# A minibinder at the strand edge of ribosomal protein uL22

The target is large ribosomal subunit protein uL22 from Staphylothermus marinus: MPTWHYSYKLRDESRIAKAVQFDIPVSIKDMREAVAAIRGKKVSEAKKLLENVIALREPIPFKRYKGKLSHKRGLPAKWKWPIGRYPVKAAKYLLRLLEHVEANADNKGLDKDKLVIVHIAAHKGMTLKRWMPRAFGRATPKFRRTSHVEIVVKEVD

The starting binder has 66 residues: PEFVFTIFQQYDENGELRMYAKVDDEPAQRVDEETFREMVRRHGDLSEEEIEEFMRRFREVVRAFQ

Modelled complex:
């Protein structure tokens, strides 16, 4: 079910751009945390965050995992969350998605400096069954996990 | 090799909103169910089961974009 409700559609349909990516070679675990980090941001701000993640300048919180044994007491308190990671591959794909949806918005005549991510969600994609090349003298099954991402941006103001 | 399908809407030359898709960095093309299936089939060593899963997802996207 889309998160843009019927009343939203009636008033803002001409001011949105939508896109979906399939078969992203990133696990749903990493992608879910990455999309959560940019949900609700301006596209420009989201792109900056993703660039910083890719460059390893800024981690994002991983809220799904919280083990009692993750870190010792007394670790720096600059984070309100004890676990941060750099899902670089997820961030690269999300950055490409944002650039694409900006282009879609331009095609619709929208101002890309005013775009806000009003909806973004990650879903588990197919697990593709592949066979390793015979580099080791035998064929072995290889499973590739994928994810799907859907996004809606809206021009505000 | 990895391939990522992007599905989106754009206005065509007549001002009508149409579905488009692209694979990785290839040029986007206008799609419907049949042409998207051919795009998917063309890009891989995919089983018919895998192709049908892509088509199921495509149909969900079309429904959500309406």
């Amino acid at each position: 079910m889309p998160t843009w409700h019927y009343s939203y559609k009636l008033r803002d349909e001409s001011r949105i751009a939508k896109a979906v990516q399939f078969d992203i070679p990133v696990s749903i675990k990493d992608m879910r945390e990455a999309v959560a980090a940019i949900r609700g941001k301006k596209v420009s701000e989201a792109k900056k965050l993703l660039e910083n993640v890719i460059a390893l300048r800024e981690p994002i919180p991983f809220k799904r995992y919280k083990g009692k044994l993750s870190h010792k007491r007394g670790l720096p308190a600059k984070w309100k969350w004890p676990i941060g990671r750099y899902p670089v591959k997820a961030a690269k794909y999300l950055l490409r998605l944002l650039e694409h949806v900006e282009a879609n918005a331009d095609n619709k005549g929208l101002d890309k400096d005013k775009l806000v991510i009003v909806h973004i969600a990650a879903h588990k994609g197919m697990t593709l069954k592949r066979w390793m090349p015979r580099a080791f003298g035998r064929a072995t099954p290889k499973f590739r996990r994928t994810s799907h991402v859907e996004i809606v941006v809206k021009e505000v103001d | 090799p990895e391939f990522v399908f992007t599905i989106f809407q754009q206005y065509d030359e007549n001002g009508e909103l149409r579905m488009y898709a692209k694979v990785d960095d290839e040029p986007a093309q206008r799609v419907d169910e049949e042409t998207f299936r051919e795009m998917v089939r063309r890009h891989g060593d995919l089983s018919e089961e895998e192709i049908e899963e892509f088509m199921r997802r495509f149909r969900e996207v079309v429904r959500a974009f309406q």

The site centers on an exposed strand, where target V20 and F22 form backbone hydrogen bonds with binder strand 1. Binder helix 2 covers their side chains and reaches target M126 and L128, while strand 1 also meets the target helix bearing H100 and N104. Target residues are labeled as such throughout; all others belong to the binder.

All structures and effects on binding described here come from computation, not measurement. Each mutant is made from, and compared with, the best design so far, called the reference.

## Strand 1 and the helix beside it

F5Y+D24N is computed to be favorable. On strand 1, Y5 keeps the backbone hydrogen bond to target F22, while loop residue 24 loses a marginal contact with target R96. Elsewhere, L46 meets target L128 and Q10 loses its hydrogen bond to target N104. These shifts do not clearly explain the gain. Both mutations enter the reference.

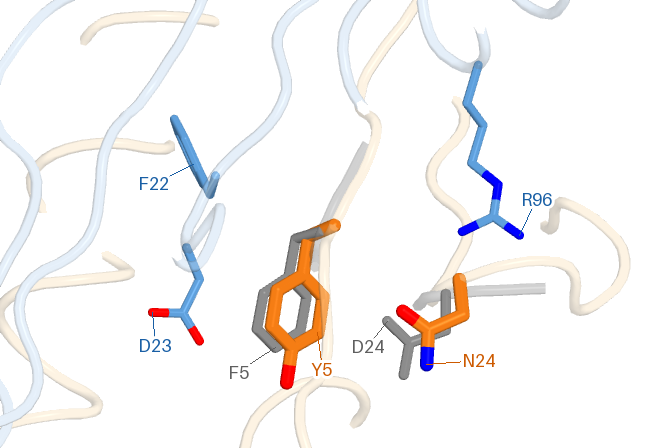
F5Y+D24N near target F22, D23 and R96, with old side chains gray, new ones orange and target residues blue. Each close-up shows one of several predicted models, with close polar atoms joined by dashes; the text goes by what most predictions agree on, which may be fewer bonds.

R57M+Q66D is strongly disfavored by the calculation. In the reference, R57 of helix 2 lies against target F22 and H148, and terminal Q66 has no stable partner. The mutant cannot be placed reliably on the target, so its contacts offer no explanation.

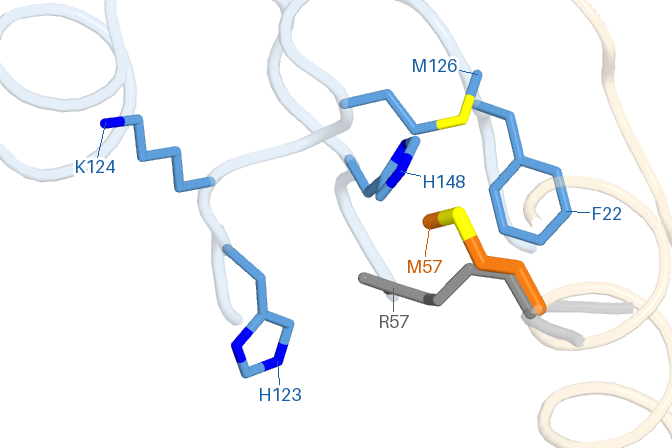
R57M, overlaid on the reference pose, with target F22, M126 and H148.

E2D+R57I is about as likely to bind as the reference, by the model, and is not kept. Near the N-terminus, D2 preserves the contact with target P25 and the salt bridge to target R144. I57 still rests on target F22 and H148, suggesting that a nonpolar side chain can supply this packing.

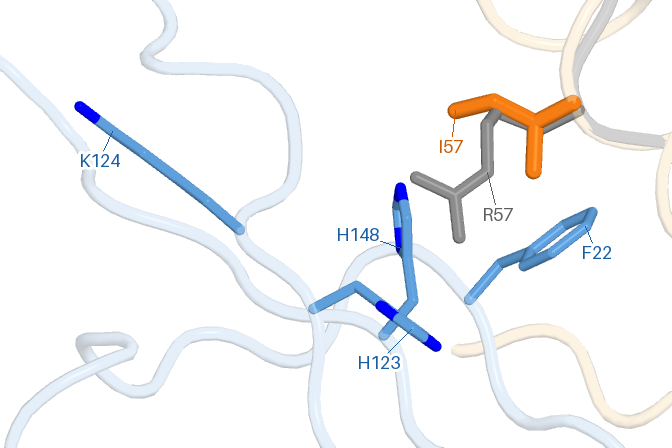
R57I beside target F22 and H148.

## Polar groups around the paired strands

The calculation favors Q9E+L46Y, which becomes the reference. In the loop before helix 2, position 46 trades packing against target L128 for a hydrogen bond to target D23, which Y5 now also touches. On strand 1, E9 gives up a backbone hydrogen bond to target N104 and approaches the like charge of target E13. The new contacts may outweigh that repulsion.

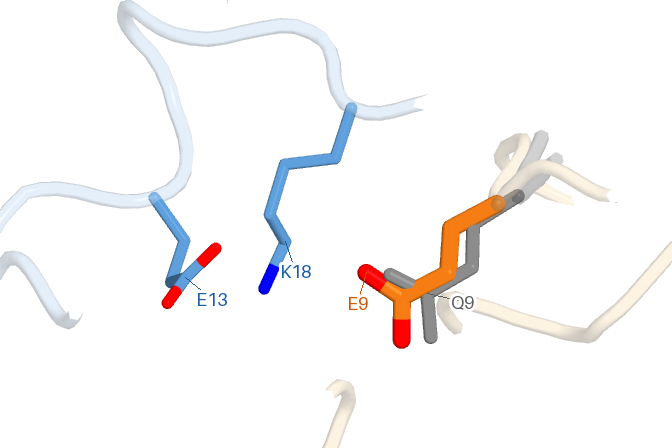
Q9E with target E13 and K18.

I7L+K22D is computed to be unfavorable. L7 retains the backbone pairing with target V20 and contact with target F22, and D22 on strand 2 adds a hydrogen bond to target H100. However, F36 of helix 1 leaves target F22 and Y5 leaves target D23, so looser central packing may be the cost.

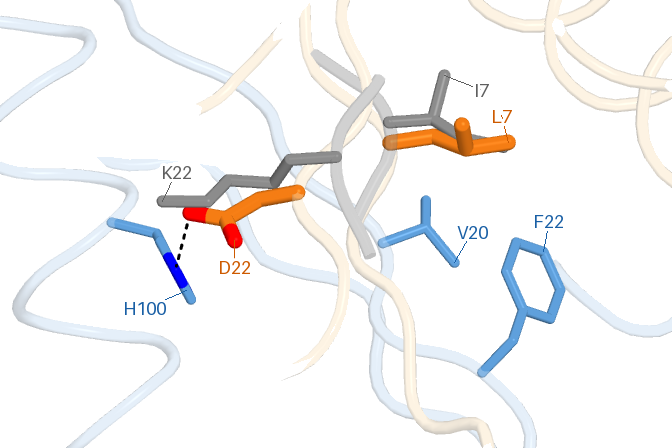
I7L+K22D with target V20, F22 and H100.

E2D+F54H is more likely to bind, by the model, and both mutations are carried forward. On helix 2, H54 gives up phenylalanine's contact with target F22, stays against target M126 and adds a hydrogen bond to target D23. D2 forms a salt bridge with target R144, where E2 paired with target K89. A polar ring plausibly suits the neighboring carboxylate, though neither mutation is tested alone.

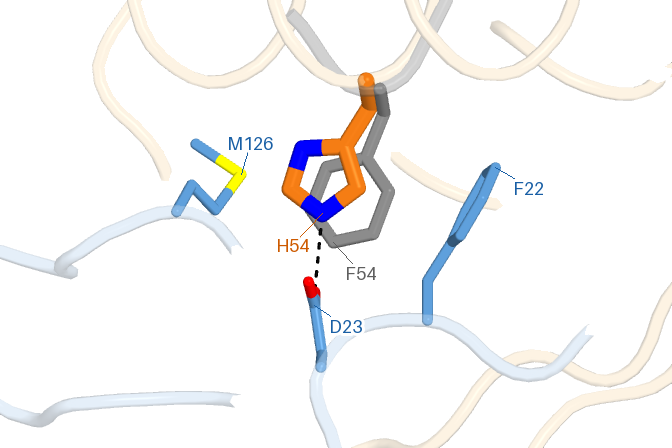
F54H among target F22, D23 and M126.

## Along strand 1 and the neighboring loops

Q10Y+Y11W is disfavored by the calculation. At the end of strand 1, the larger residues keep their contacts with target N107 and K108, and W11 adds a backbone hydrogen bond to target N107. T6 loses packing against target Q21, so the added bulk may shift the strand.

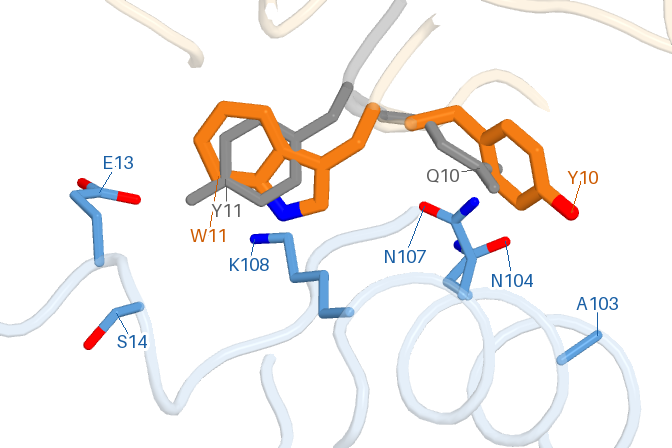
Q10Y+Y11W near target N104, N107 and K108.

V4S+E53L is computed to be strongly unfavorable. Just before strand 1, V4 nestles among target Q21, I24 and Y93, which the smaller, polar serine only grazes. T6 also loses its hydrogen bond and packing with target Q21. Since L53 on helix 2 still touches target M126, lost nonpolar packing at position 4 seems the likelier cause.

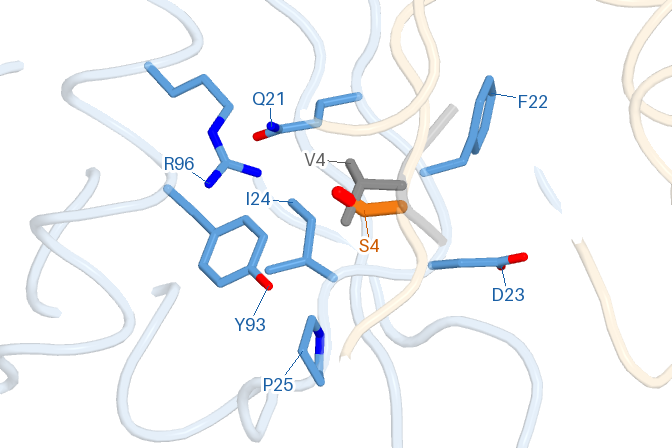
V4S with target Q21, I24 and Y93.

By the model, Y46W+Q66Y is less likely to bind. W46 lies against target L128, as Y46 does in the current reference, and position 66 remains without a stable partner. E50 loses its packing with target L128 and salt bridge to target R130, perhaps displaced by the larger ring. E9 also loses a salt bridge to target K18.

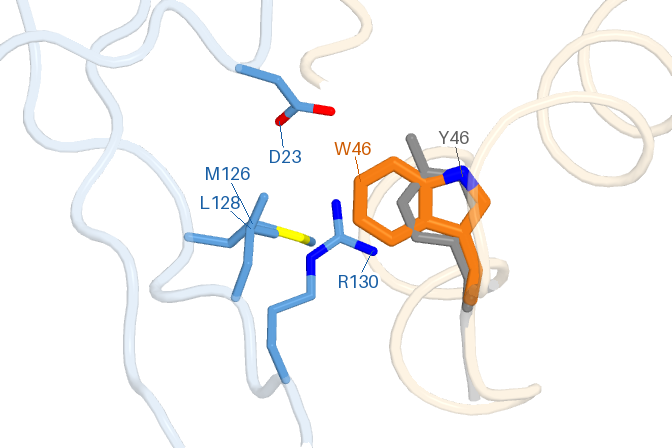
Y46W near target D23, L128 and R130.

The calculation strongly disfavors F8D+Y46M. On strand 1, F8 covers target A19 and H100. D8 still touches both and gains hydrogen bonds to target H100 and N104, but these may not repay the cost of burying a charge in place of a ring. M46 also loses hold of target L128, so either mutation could contribute.

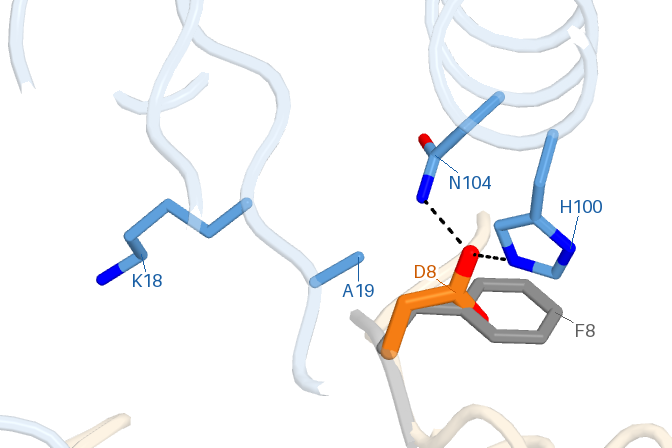
F8D with target A19, H100 and N104.

D45G+H54F is much less likely to bind, by the model. The restored phenylalanine only brushes target D23, lacking histidine's hydrogen bond to it and contact with target M126. G45 loses a faint contact with target R130 and may loosen the loop. The result fits a role for H54 without isolating it.

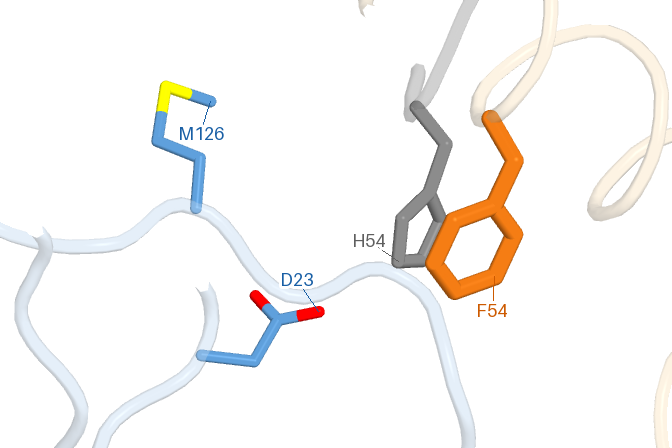
H54F beside target D23 and M126.

V4S+Q10M is heavily disfavored by the calculation. M10 touches target N107 as glutamine does, whereas S4 keeps target Y93 but loses target Q21 and I24. T6 again parts from target Q21. Similar losses in both serine mutants suggest that valine seats this end of the strand.

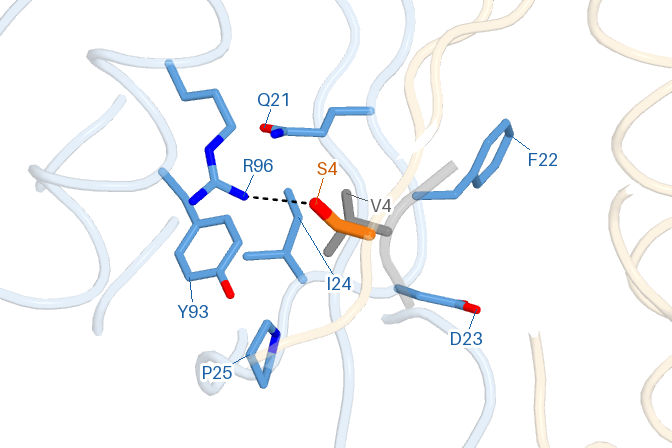
V4S near target Q21, I24, P25 and Y93.

I7W+Y46Q is computed to be highly unfavorable. W7 maintains the backbone pairing, but its side chain rests on target V20 instead of target F22. Q46 leaves target L128 and only skims target D23 and R130. Tryptophan may be too large for the center, and the lost loop contact may add to the penalty.

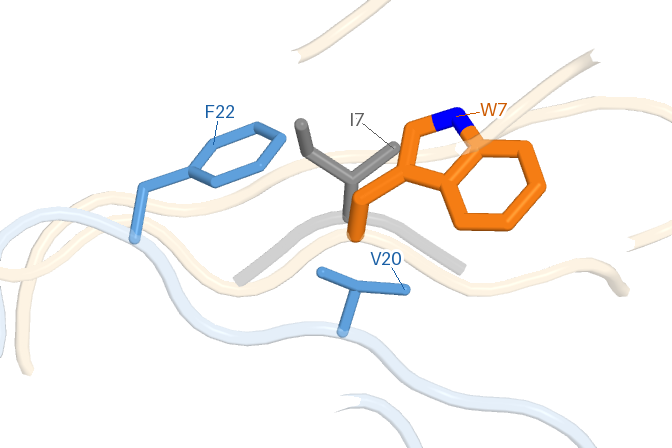
I7W with target V20 and F22.

## Helix 2 and the chain ends

E53K+V61K is far less likely to bind, by the model. K53 stays against target M126. V61 covers target V20 and F22, but K61 abandons the latter and forms a salt bridge with target E150. Nearby F65 loses its packing with target V20 and backbone hydrogen bond to target K18. A long, charged side chain probably disrupts this hydrophobic patch.

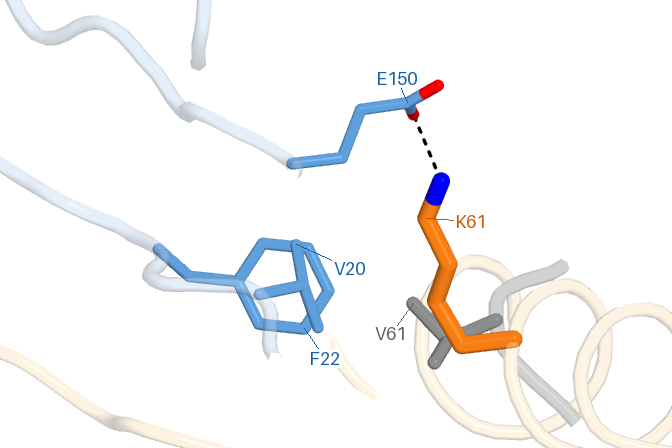
V61K with target V20, F22 and E150.

The calculation disfavors E53V+Q66A. V53 retains contact with target M126, and A66 gains a backbone hydrogen bond to target K9, yet R57 lifts away from target G125 and M126. Valine's low helix propensity could be involved, but the cause is uncertain.

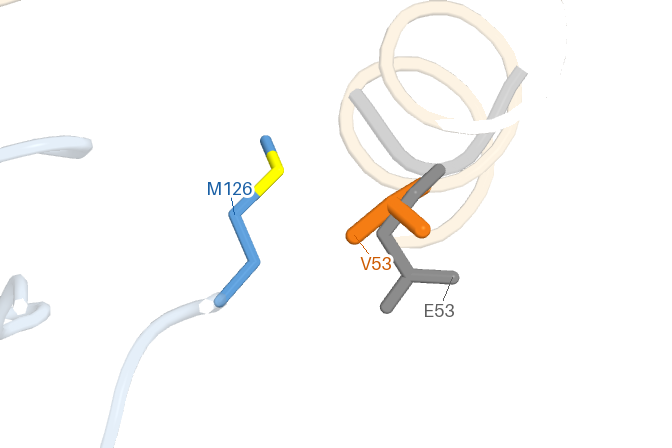
E53V beside target M126.

Y46R+F65Y is computed to be unfavorable. R46 stays on target L128 and forms a salt bridge with target D23, but approaches the positive charge of target R130. At the helix end, Y65 hydrogen-bonds to the backbone of target A19, losing phenylalanine's packing with target A19 and V20 and its backbone bond to target K18. The polar gains apparently fail to compensate.

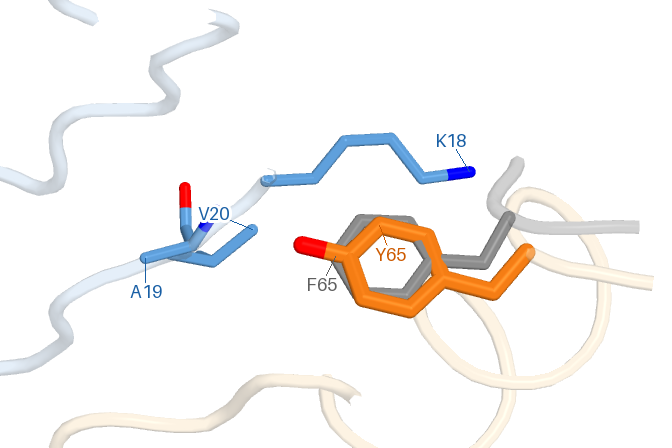
F65Y with target K18, A19 and V20.

P1Y+E50F is less likely to bind, by the model. Position 1 remains at the fringe of the interface. Early in helix 2, F50 keeps glutamate's packing against target M126 and L128 but cannot reproduce its hydrogen bond to the backbone of target K129 or its salt bridge to target R130. Those losses plausibly explain the decline, along with Y46 leaving target L128.

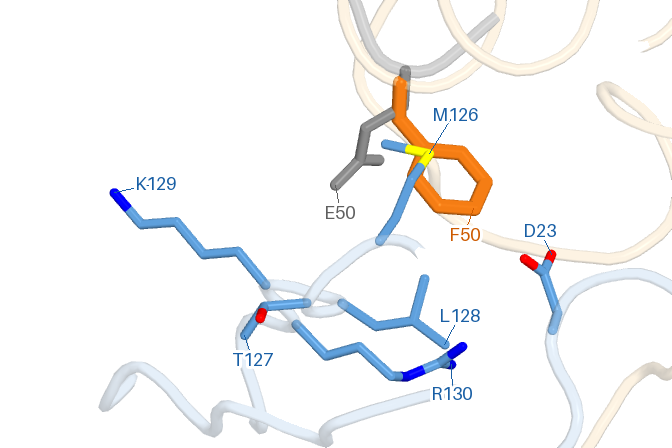
E50F near target M126, L128, K129 and R130.

## The interface as a whole

The best design carries E2D+F5Y+Q9E+D24N+L46Y+F54H, has a confidently predicted interface and is strongly favored over the start by the calculation: PDFVYTIFEQYDENGELRMYAKVNDEPAQRVDEETFREMVRRHGDYSEEEIEEHMRRFREVVRAFQ

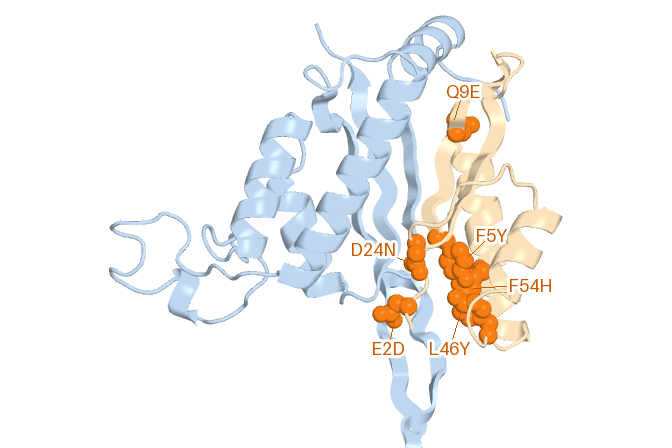
The final complex, with the target pale blue, the binder pale orange and side chains that differ from the start as orange spheres.

The predictions favor a binder that pairs its backbone at positions 5 and 7 with target F22 and V20 and surrounds that pairing with well-fitted nonpolar groups. Because mutations come in pairs, individual preferences are inferences: valine at 4 against target I24 and Y93, isoleucine at 7 and valine at 61 over target F22, and phenylalanines at 8 and 65 around target A19.

At the rim, the predictions favor complementary polar groups: histidine at 54 for target D23, glutamate at 50 for target K129 and R130, and tyrosine at 46 within reach of target D23 or L128. Acidic residues at 2 and 9 meet target R144 and K18. The mutants point away from serine at 4, charges at 8 or 61, and extra bulk at 7, 46 or the end of strand 1. A new hydrogen bond or salt bridge is generally predicted to be a poor exchange for packing in the hydrophobic center.